# Mutating a minibinder against the VPS28 C-terminal domain

The target is the C-terminal domain of human vacuolar protein sorting-associated protein 28 homolog (VPS28).

Target sequence: NLNRCIADVVSLFITVMDKLRLEIRAMDEIQPDLRELMETMHRMSHLPPDFEGRQTVSQWLQTLSGMSASDELDDSQVRQMLFDLESAYNAFNRFLH

Starting binder sequence: DPYDDAERFGDRIFDRLLREFPRLRDIVLRFYRPYIDYVRIMRRRGIEDFSVLRDHLRRVYDFLRNLDARLSYEDNN

Predicted complex (target, then binder):
Amino acid sequence: NLNRCIADVVSLFITVMDKLRLEIRAMDEIQPDLRELMETMHRMSHLPPDFEGRQTVSQWLQTLSGMSASDELDDSQVRQMLFDLESAYNAFNRFLH
Amino acid sequence: DPYDDAERFGDRIFDRLLREFPRLRDIVLRFYRPYIDYVRIMRRRGIEDFSVLRDHLRRVYDFLRNLDARLSYEDNN
Repeated sequence: NLNRCIADVVSLFITVMDKLRLEIRAMDEIQPDLRELMETMHRMSHLPPDFEGRQTVSQWLQTLSGMSASDELDDSQVRQMLFDLESAYNAFNRFLH
Repeated sequence: DPYDDAERFGDRIFDRLLREFPRLRDIVLRFYRPYIDYVRIMRRRGIEDFSVLRDHLRRVYDFLRNLDARLSYEDNN
């Protein structure tokens, strides 16, 4: 169901951005949501393959894969991830209209 | 107590969202649980910048309006 996928993607973007602003930044707190976000976007047949959010999420998942479960993103990484996710979320919203 | 005030405000807002978007009830409730959890986390950690809660509510409302409009268009076409 496309509308369910849309709701899932929006929920996951908002969740990760909220977590980062609340200083919830350990690898095992962030990675599961980003993984589900990528998987959900992959199931959306109408989402362009070059949608920038795919690469954004993929690059951050690669960074997280080098971390231990309890390792935390530092302040610079949090600021960059927030900026990247906000940009991808805005692009996703533009795609839906 | 500002955290209690934020929780009561959230309850009022989400009650209005349920009334405005009755067909999206399940989705509205998915955003309510995190809001309440965030208030409790903020209290526990002493976070006093409530902008995260306002931004959460704004994003939720914008999304619900857009989704509801999309569903209305599909019903008519």

All structures and binding outcomes described here are computational predictions, and none has been measured in an experiment.

## 1. R45H/V52W

The mutant R45H/V52W underperforms the starting binder, our first reference, by a wide margin in silico and is dropped. In the reference, binder R45 on helix 2 hydrogen-bonds to the backbone of target L22 and E23, while V52 on binder helix 3 nestles against target D18, R21 and L22. The mutant cannot be placed reliably on the target. Tryptophan may be too bulky for the valine's niche, but histidine could share the blame.

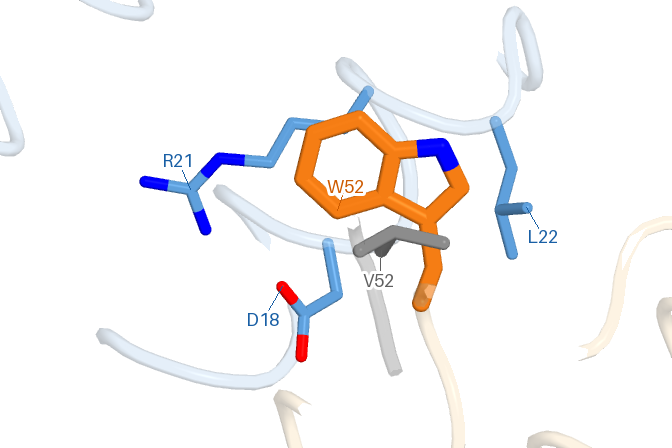
V52W, with the old side chain in gray, the new one in orange, and target D18, R21 and L22 in blue. The close-ups each come from a single predicted structure, whose polar contacts are dashed; the text follows the consensus of the predictions, so the two can differ.

## 2. R45K

R45K outperforms the reference in silico and replaces it. Lysine keeps the positive charge but gives up arginine's backbone hydrogen bonds, only grazing target L22 and E23. Binder I47 gains contact with target E23, while binder N66 loses its hold on target H97. These contacts do not readily explain the gain.

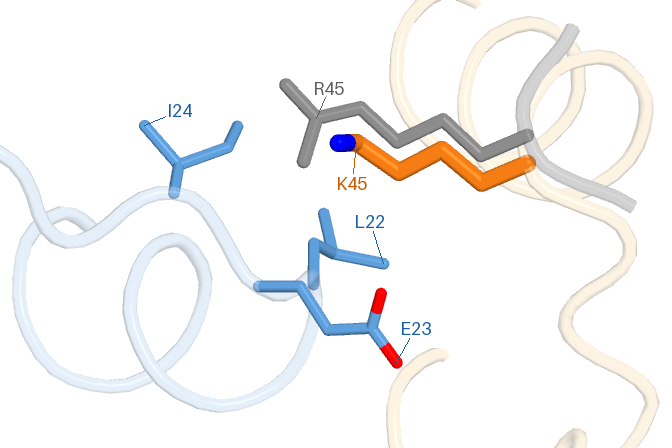
R45K beside target L22, E23 and I24.

## 3. D37E/N66M/E74Q

D37E/N66M/E74Q slightly outperforms in silico and becomes the reference. On binder helix 3, N66 only brushes target H97, whereas the longer, nonpolar methionine rests against target L96. Binder position 37 has no stable target contact with either residue, and position 74 stays at the fringe of target N3. The hydrophobic contact is a tempting explanation, but this mutant does not isolate it.

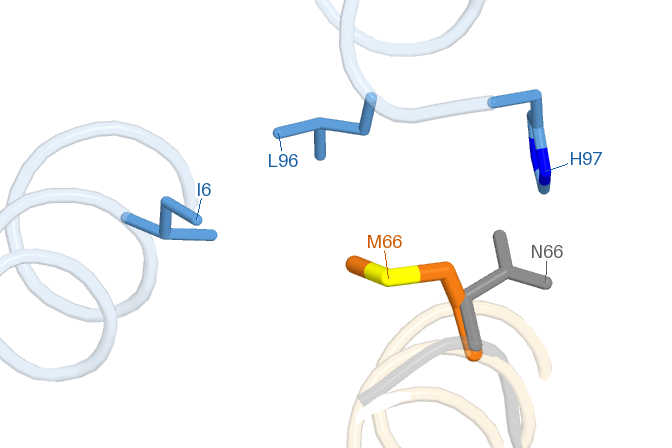
N66M near target I6, L96 and H97.

## 4. F9I/Y38E

F9I/Y38E roughly matches the reference in silico and is not kept. Position 9, on binder helix 1, makes no lasting target contact. On binder helix 2, glutamate preserves Y38's packing against target D18 and L22, but trades the hydrogen bond to D18 for a close approach of negative charges. Other contacts rearrange, with binder I41 reaching target L22 and binder F31 moving from target I14 to V10, so gains and losses may cancel.

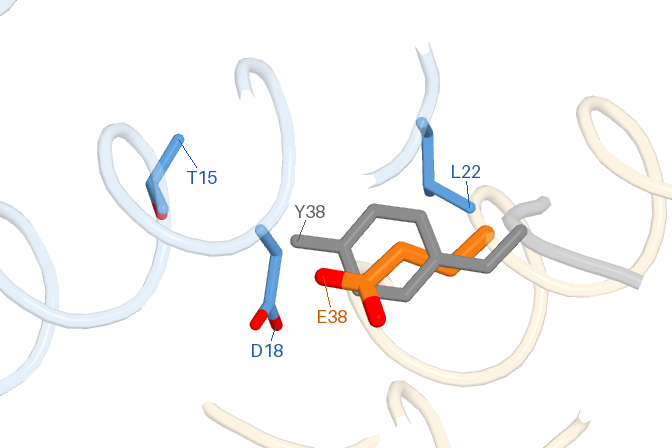
Y38E with target T15, D18 and L22.

## 5. I47M

With I47M, in silico performance is essentially unchanged, so the reference stands. Isoleucine in this binder loop touches target L22 and E23, while methionine retains only L22. The position seems to tolerate a differently shaped hydrophobic side chain.

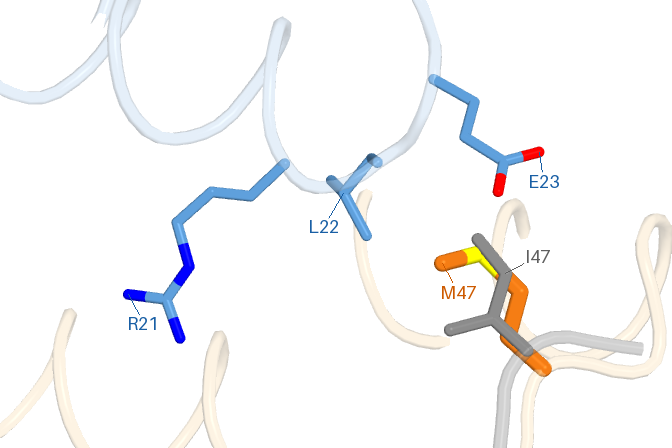
I47M next to target R21, L22 and E23.

## 6. Y38T/F63L

Y38T/F63L underperforms in silico and is set aside. The short threonine at binder position 38 still meets target L22 but loses both packing and hydrogen bonding with target D18. On binder helix 3, F63 spans target I6, A7 and V10, and the smaller leucine no longer reaches I6. Both mutations cover less of the target, and either could account for the decline.

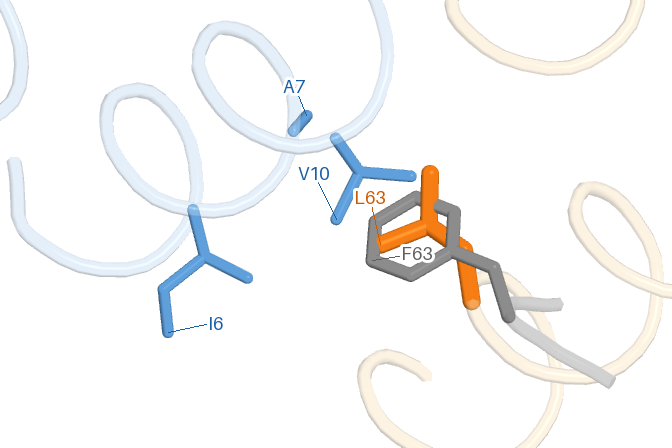
F63L facing target I6, A7 and V10.

## 7. V52L/D55R/R70V

In silico, V52L/D55R/R70V falls far below the reference and is discarded. Binder L52 keeps only target L22 among the valine's partners. D55R removes a salt bridge to target R21, a residue that arginine would tend to repel. R70V gives up hydrogen bonds to target N3 and the L96 backbone, along with packing against target I6. The whole binder shifts position, and no single loss can be named as the cause.

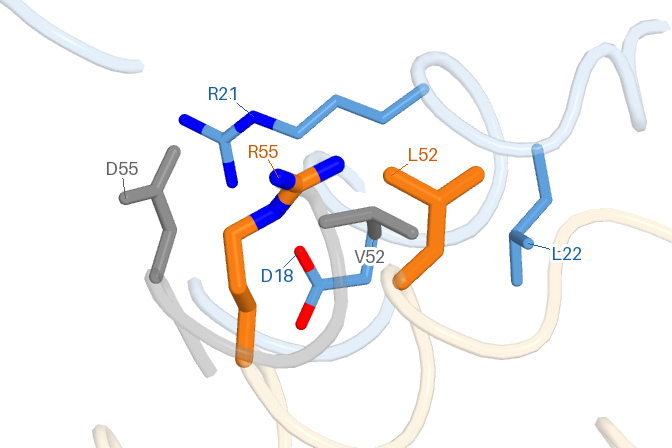
V52L/D55R with target D18, R21 and L22.

## 8. V52S/F63V/M66T

V52S/F63V/M66T heavily underperforms in silico, leaving the reference in place. The original side chains line binder helix 3: V52 meets target D18, R21 and L22, F63 covers target I6, A7 and V10, and M66 touches target L96. Each replacement is smaller, and serine and threonine are also polar. Lost hydrophobic packing is a reasonable inference, although there is no trustworthy model of the complex to inspect.

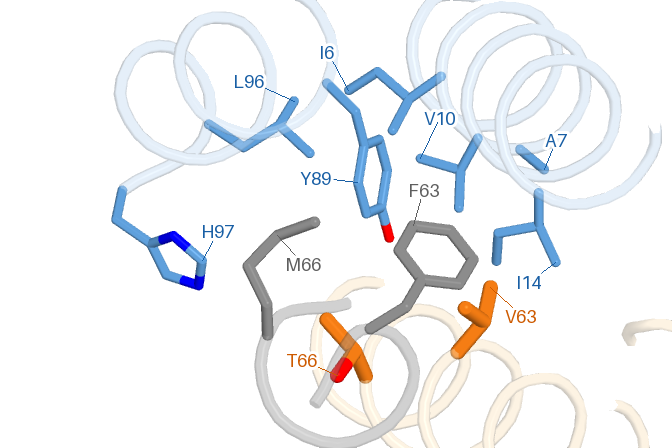
F63V/M66T among target I6, A7, V10, I14, Y89, L96 and H97.

## 9. R30K/V52Q

The pair R30K/V52Q underperforms by a large margin in silico and is rejected. Lysine on binder helix 2 preserves the salt bridge to target D8 but lies near the positive target R4. Glutamine at binder position 52 keeps target R21 and L22 while losing D18, and binder Y38 also leaves D18 for target T15. A longer, polar residue may unsettle the valine's niche, though charge repulsion could contribute too.

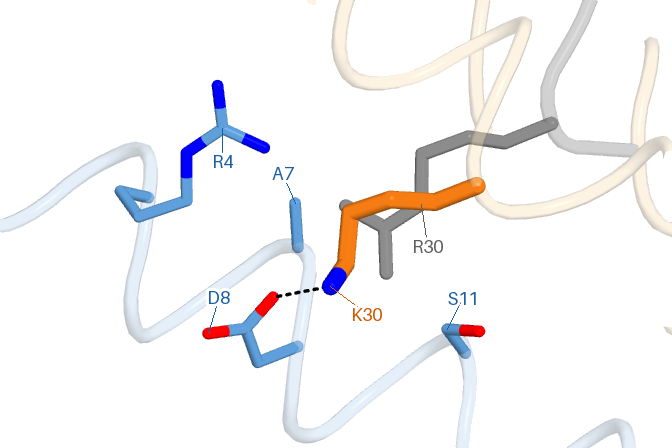
R30K near target R4, A7, D8 and S11.

## 10. P34M/H56F

P34M/H56F narrowly outperforms the reference in silico, and both mutations are carried forward. Binder P34 has no consistent target contact, whereas methionine reaches target T15. Removing a proline may also steady helix 2. On binder helix 3, H56F exchanges a hydrogen bond to target D18 for packing against target I14, which binder F31 relinquishes. Added nonpolar contact plausibly helps, but the credit cannot be divided between the mutations.

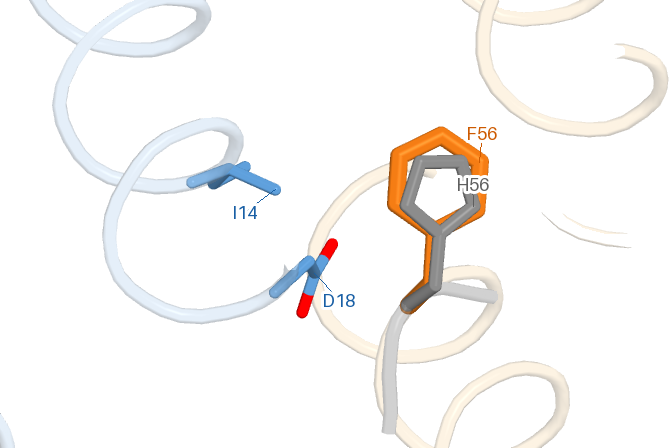
H56F beside target I14 and D18.

## 11. M66N

The reversion M66N performs on a par with the reference in silico, and methionine stays. Binder M66 lies against target L96 and H97 in this reference, while asparagine holds neither. Those contacts therefore seem dispensable, a reason for caution in crediting methionine for the gain in mutant 3.

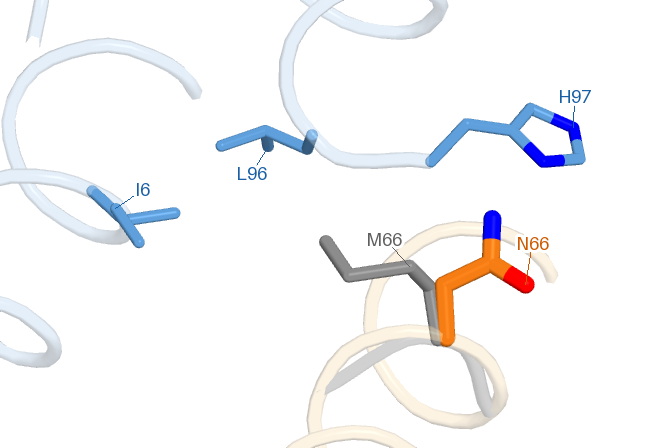
M66N with target I6, L96 and H97.

## 12. F31T/Y38V/K45N

F31T/Y38V/K45N severely underperforms in silico and is not retained. Along helix 2 of the reference binder, F31 skims target V10, S11 and I14, Y38 engages target D18 and L22, and K45 leans on target E23. The mutant has no dependable binding geometry. Shortening these side chains together may leave the helix unable to reach its partners.

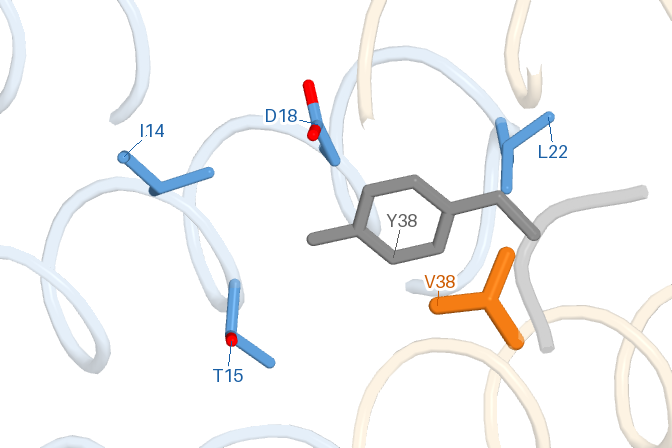
Y38V facing target I14, T15, D18 and L22.

## 13. Y38L/I47M

Y38L/I47M underperforms sharply in silico, so the reference is unchanged. Binder Y38 and I47 both touch target L22 in the reference, but the mutant's contacts cannot be reliably modelled. Because I47M alone is neutral in an earlier background, suspicion falls on Y38L. Losing the hydrogen bond to target D18 is not a sufficient explanation, since glutamate also loses it in mutant 4. Binder position 38 may instead need reach combined with a polar tip.

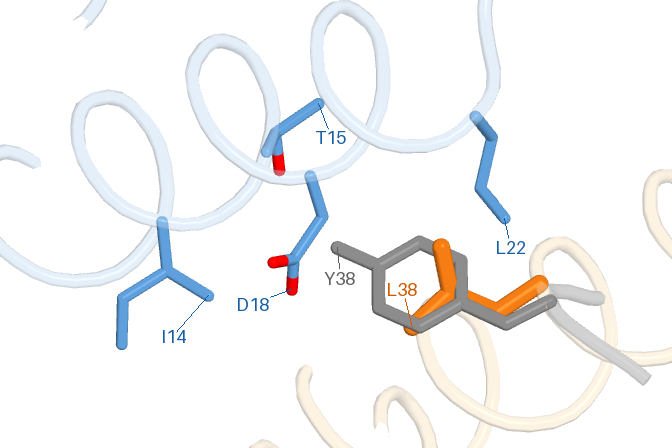
Y38L alongside target I14, T15, D18 and L22.

## 14. S51D/R70V/S72D

The combination S51D/R70V/S72D greatly underperforms in silico and is dropped. In the reference, binder S51 hydrogen-bonds to target R21 and binder R70 to the backbone of target L96, while binder S72 has no regular partner. No reliable complex emerges for the mutant. A valine side chain cannot make arginine's hydrogen bond, and R70V also appears in mutant 7, but other mutations accompany it both times.

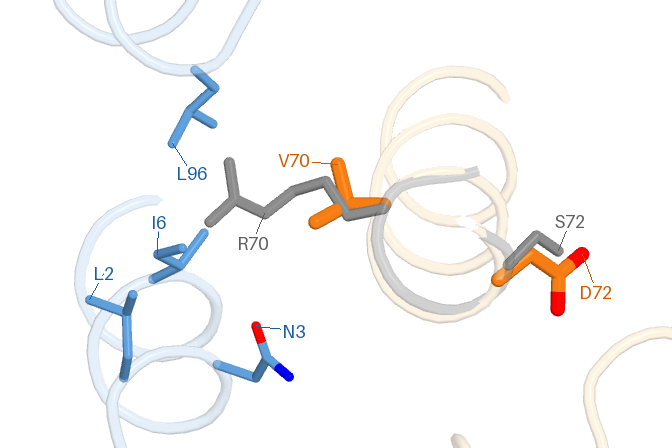
R70V/S72D near target L2, N3, I6 and L96.

## 15. R16D/Y38E

By a small margin, R16D/Y38E outperforms in silico and becomes the reference. Position 16, on binder helix 1, has no persistent target contact before or after. As in mutant 4, binder E38 keeps the packing against target D18 and L22, but loses the hydrogen bond and brings like charges together. Binder M34 gains contact with target S11. The contacts do not clearly explain the improvement, which could come from either mutation.

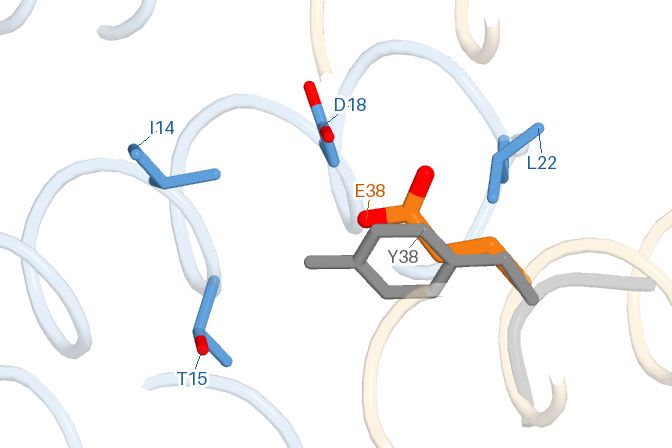
Y38E next to target I14, T15, D18 and L22.

## 16. R30M/I47F

R30M/I47F comes out level with the reference in silico and is not adopted. Methionine at binder position 30 loses the salt bridge to target D8 and replaces the hydrogen bond to target S11 with simple packing. In the binder loop, the larger F47 touches target R21 as well as L22 and E23. Either both mutations are tolerated, or one offsets the other.

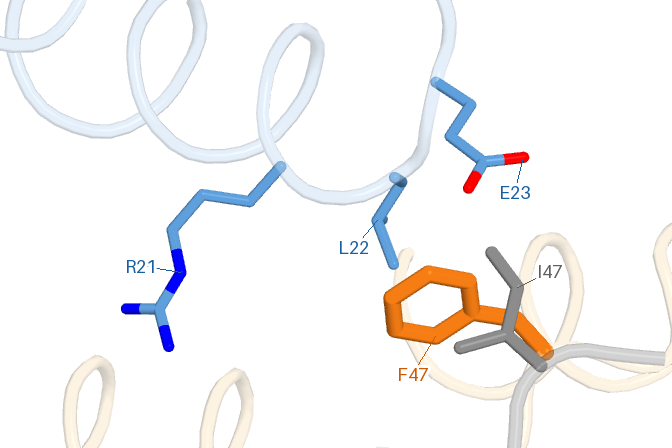
I47F with target R21, L22 and E23.

## 17. M66V

M66V makes little difference in silico, and the reference stands. Valine keeps the contact with target L96 and adds H97, while binder F63 also reaches target L96. As with asparagine, changing the contacts at binder position 66 has little effect on predicted binding.

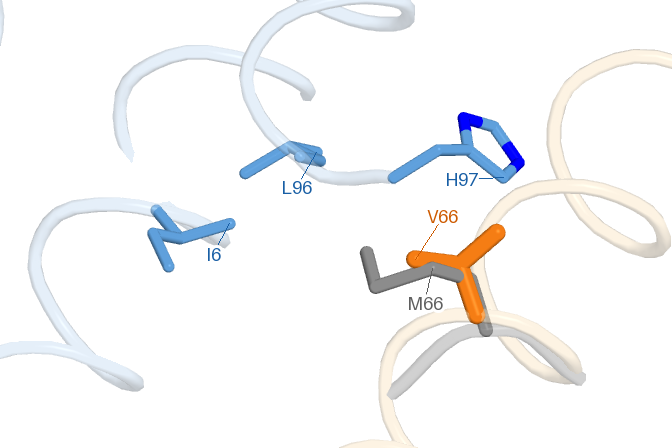
M66V beside target I6, L96 and H97.

## 18. K45R/V52I

K45R/V52I neither outperforms nor underperforms appreciably in silico, and is not kept. Arginine retains lysine's hydrogen bond to the backbone of target E23 but loses the packing there. Isoleucine holds target R21 and L22 while losing D18. Like valine, it is hydrophobic and branched at the beta carbon, which may explain why it is tolerated when the mutants carrying tryptophan, leucine, serine or glutamine here fare poorly.

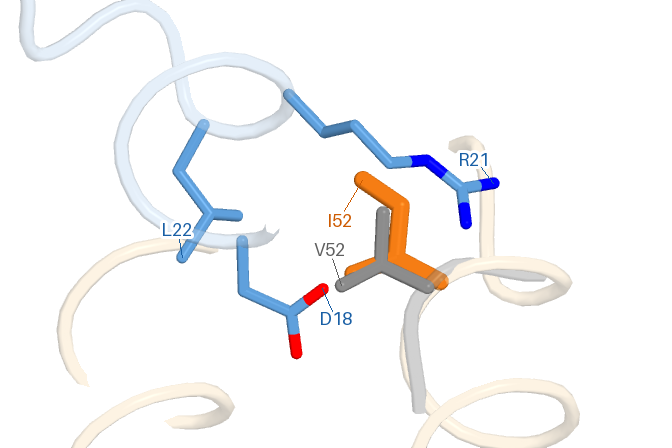
V52I facing target D18, R21 and L22.

## What VPS28 wants from a binder

The best design is mutant 15, which carries R16D/P34M/D37E/Y38E/R45K/H56F/N66M/E74Q relative to the start. It far outperforms the starting binder in silico, and its interface is predicted with confidence.

Final binder sequence: DPYDDAERFGDRIFDDLLREFPRLRDIVLRFYRMYIEEVRIMRRKGIEDFSVLRDFLRRVYDFLRMLDARLSYQDNN

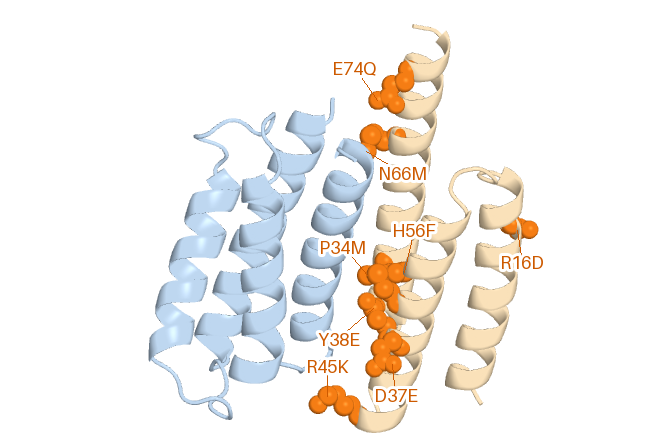
The final complex, with the target in pale blue, the binder in pale orange, and side chains that differ from the start as orange spheres.

The predictions favor a largely hydrophobic face on binder helices 2 and 3. Binder I41, M42, I47 and V52 gather around target L22, binder M34, F56 and R59 cover target I14, and binder F63 spans target I6, A7 and V10. Within the binder, position 52 appears to need valine or isoleucine, position 63 a large hydrophobic side chain such as phenylalanine, and position 38 a long one with a polar end, such as tyrosine or glutamate. These preferences are inferred from combined mutations. Lysine at position 45 is the only mutation to improve predicted binding on its own, although reverting it alongside V52I costs little.

Polar contacts flank this face: binder S51 and D55 engage target R21, binder K45 and R70 bond to the target backbone at E23 and L96 respectively, and binder R30 pairs with target D8. That last salt bridge can be spared, at least alongside I47F, and binder positions 47 and 66 accept several side chains.

The predictions disfavor mutants that put bulky or polar residues or leucine at binder position 52, put threonine, valine or leucine at 38, shrink F63, or remove R70 together with a polar partner of target R21.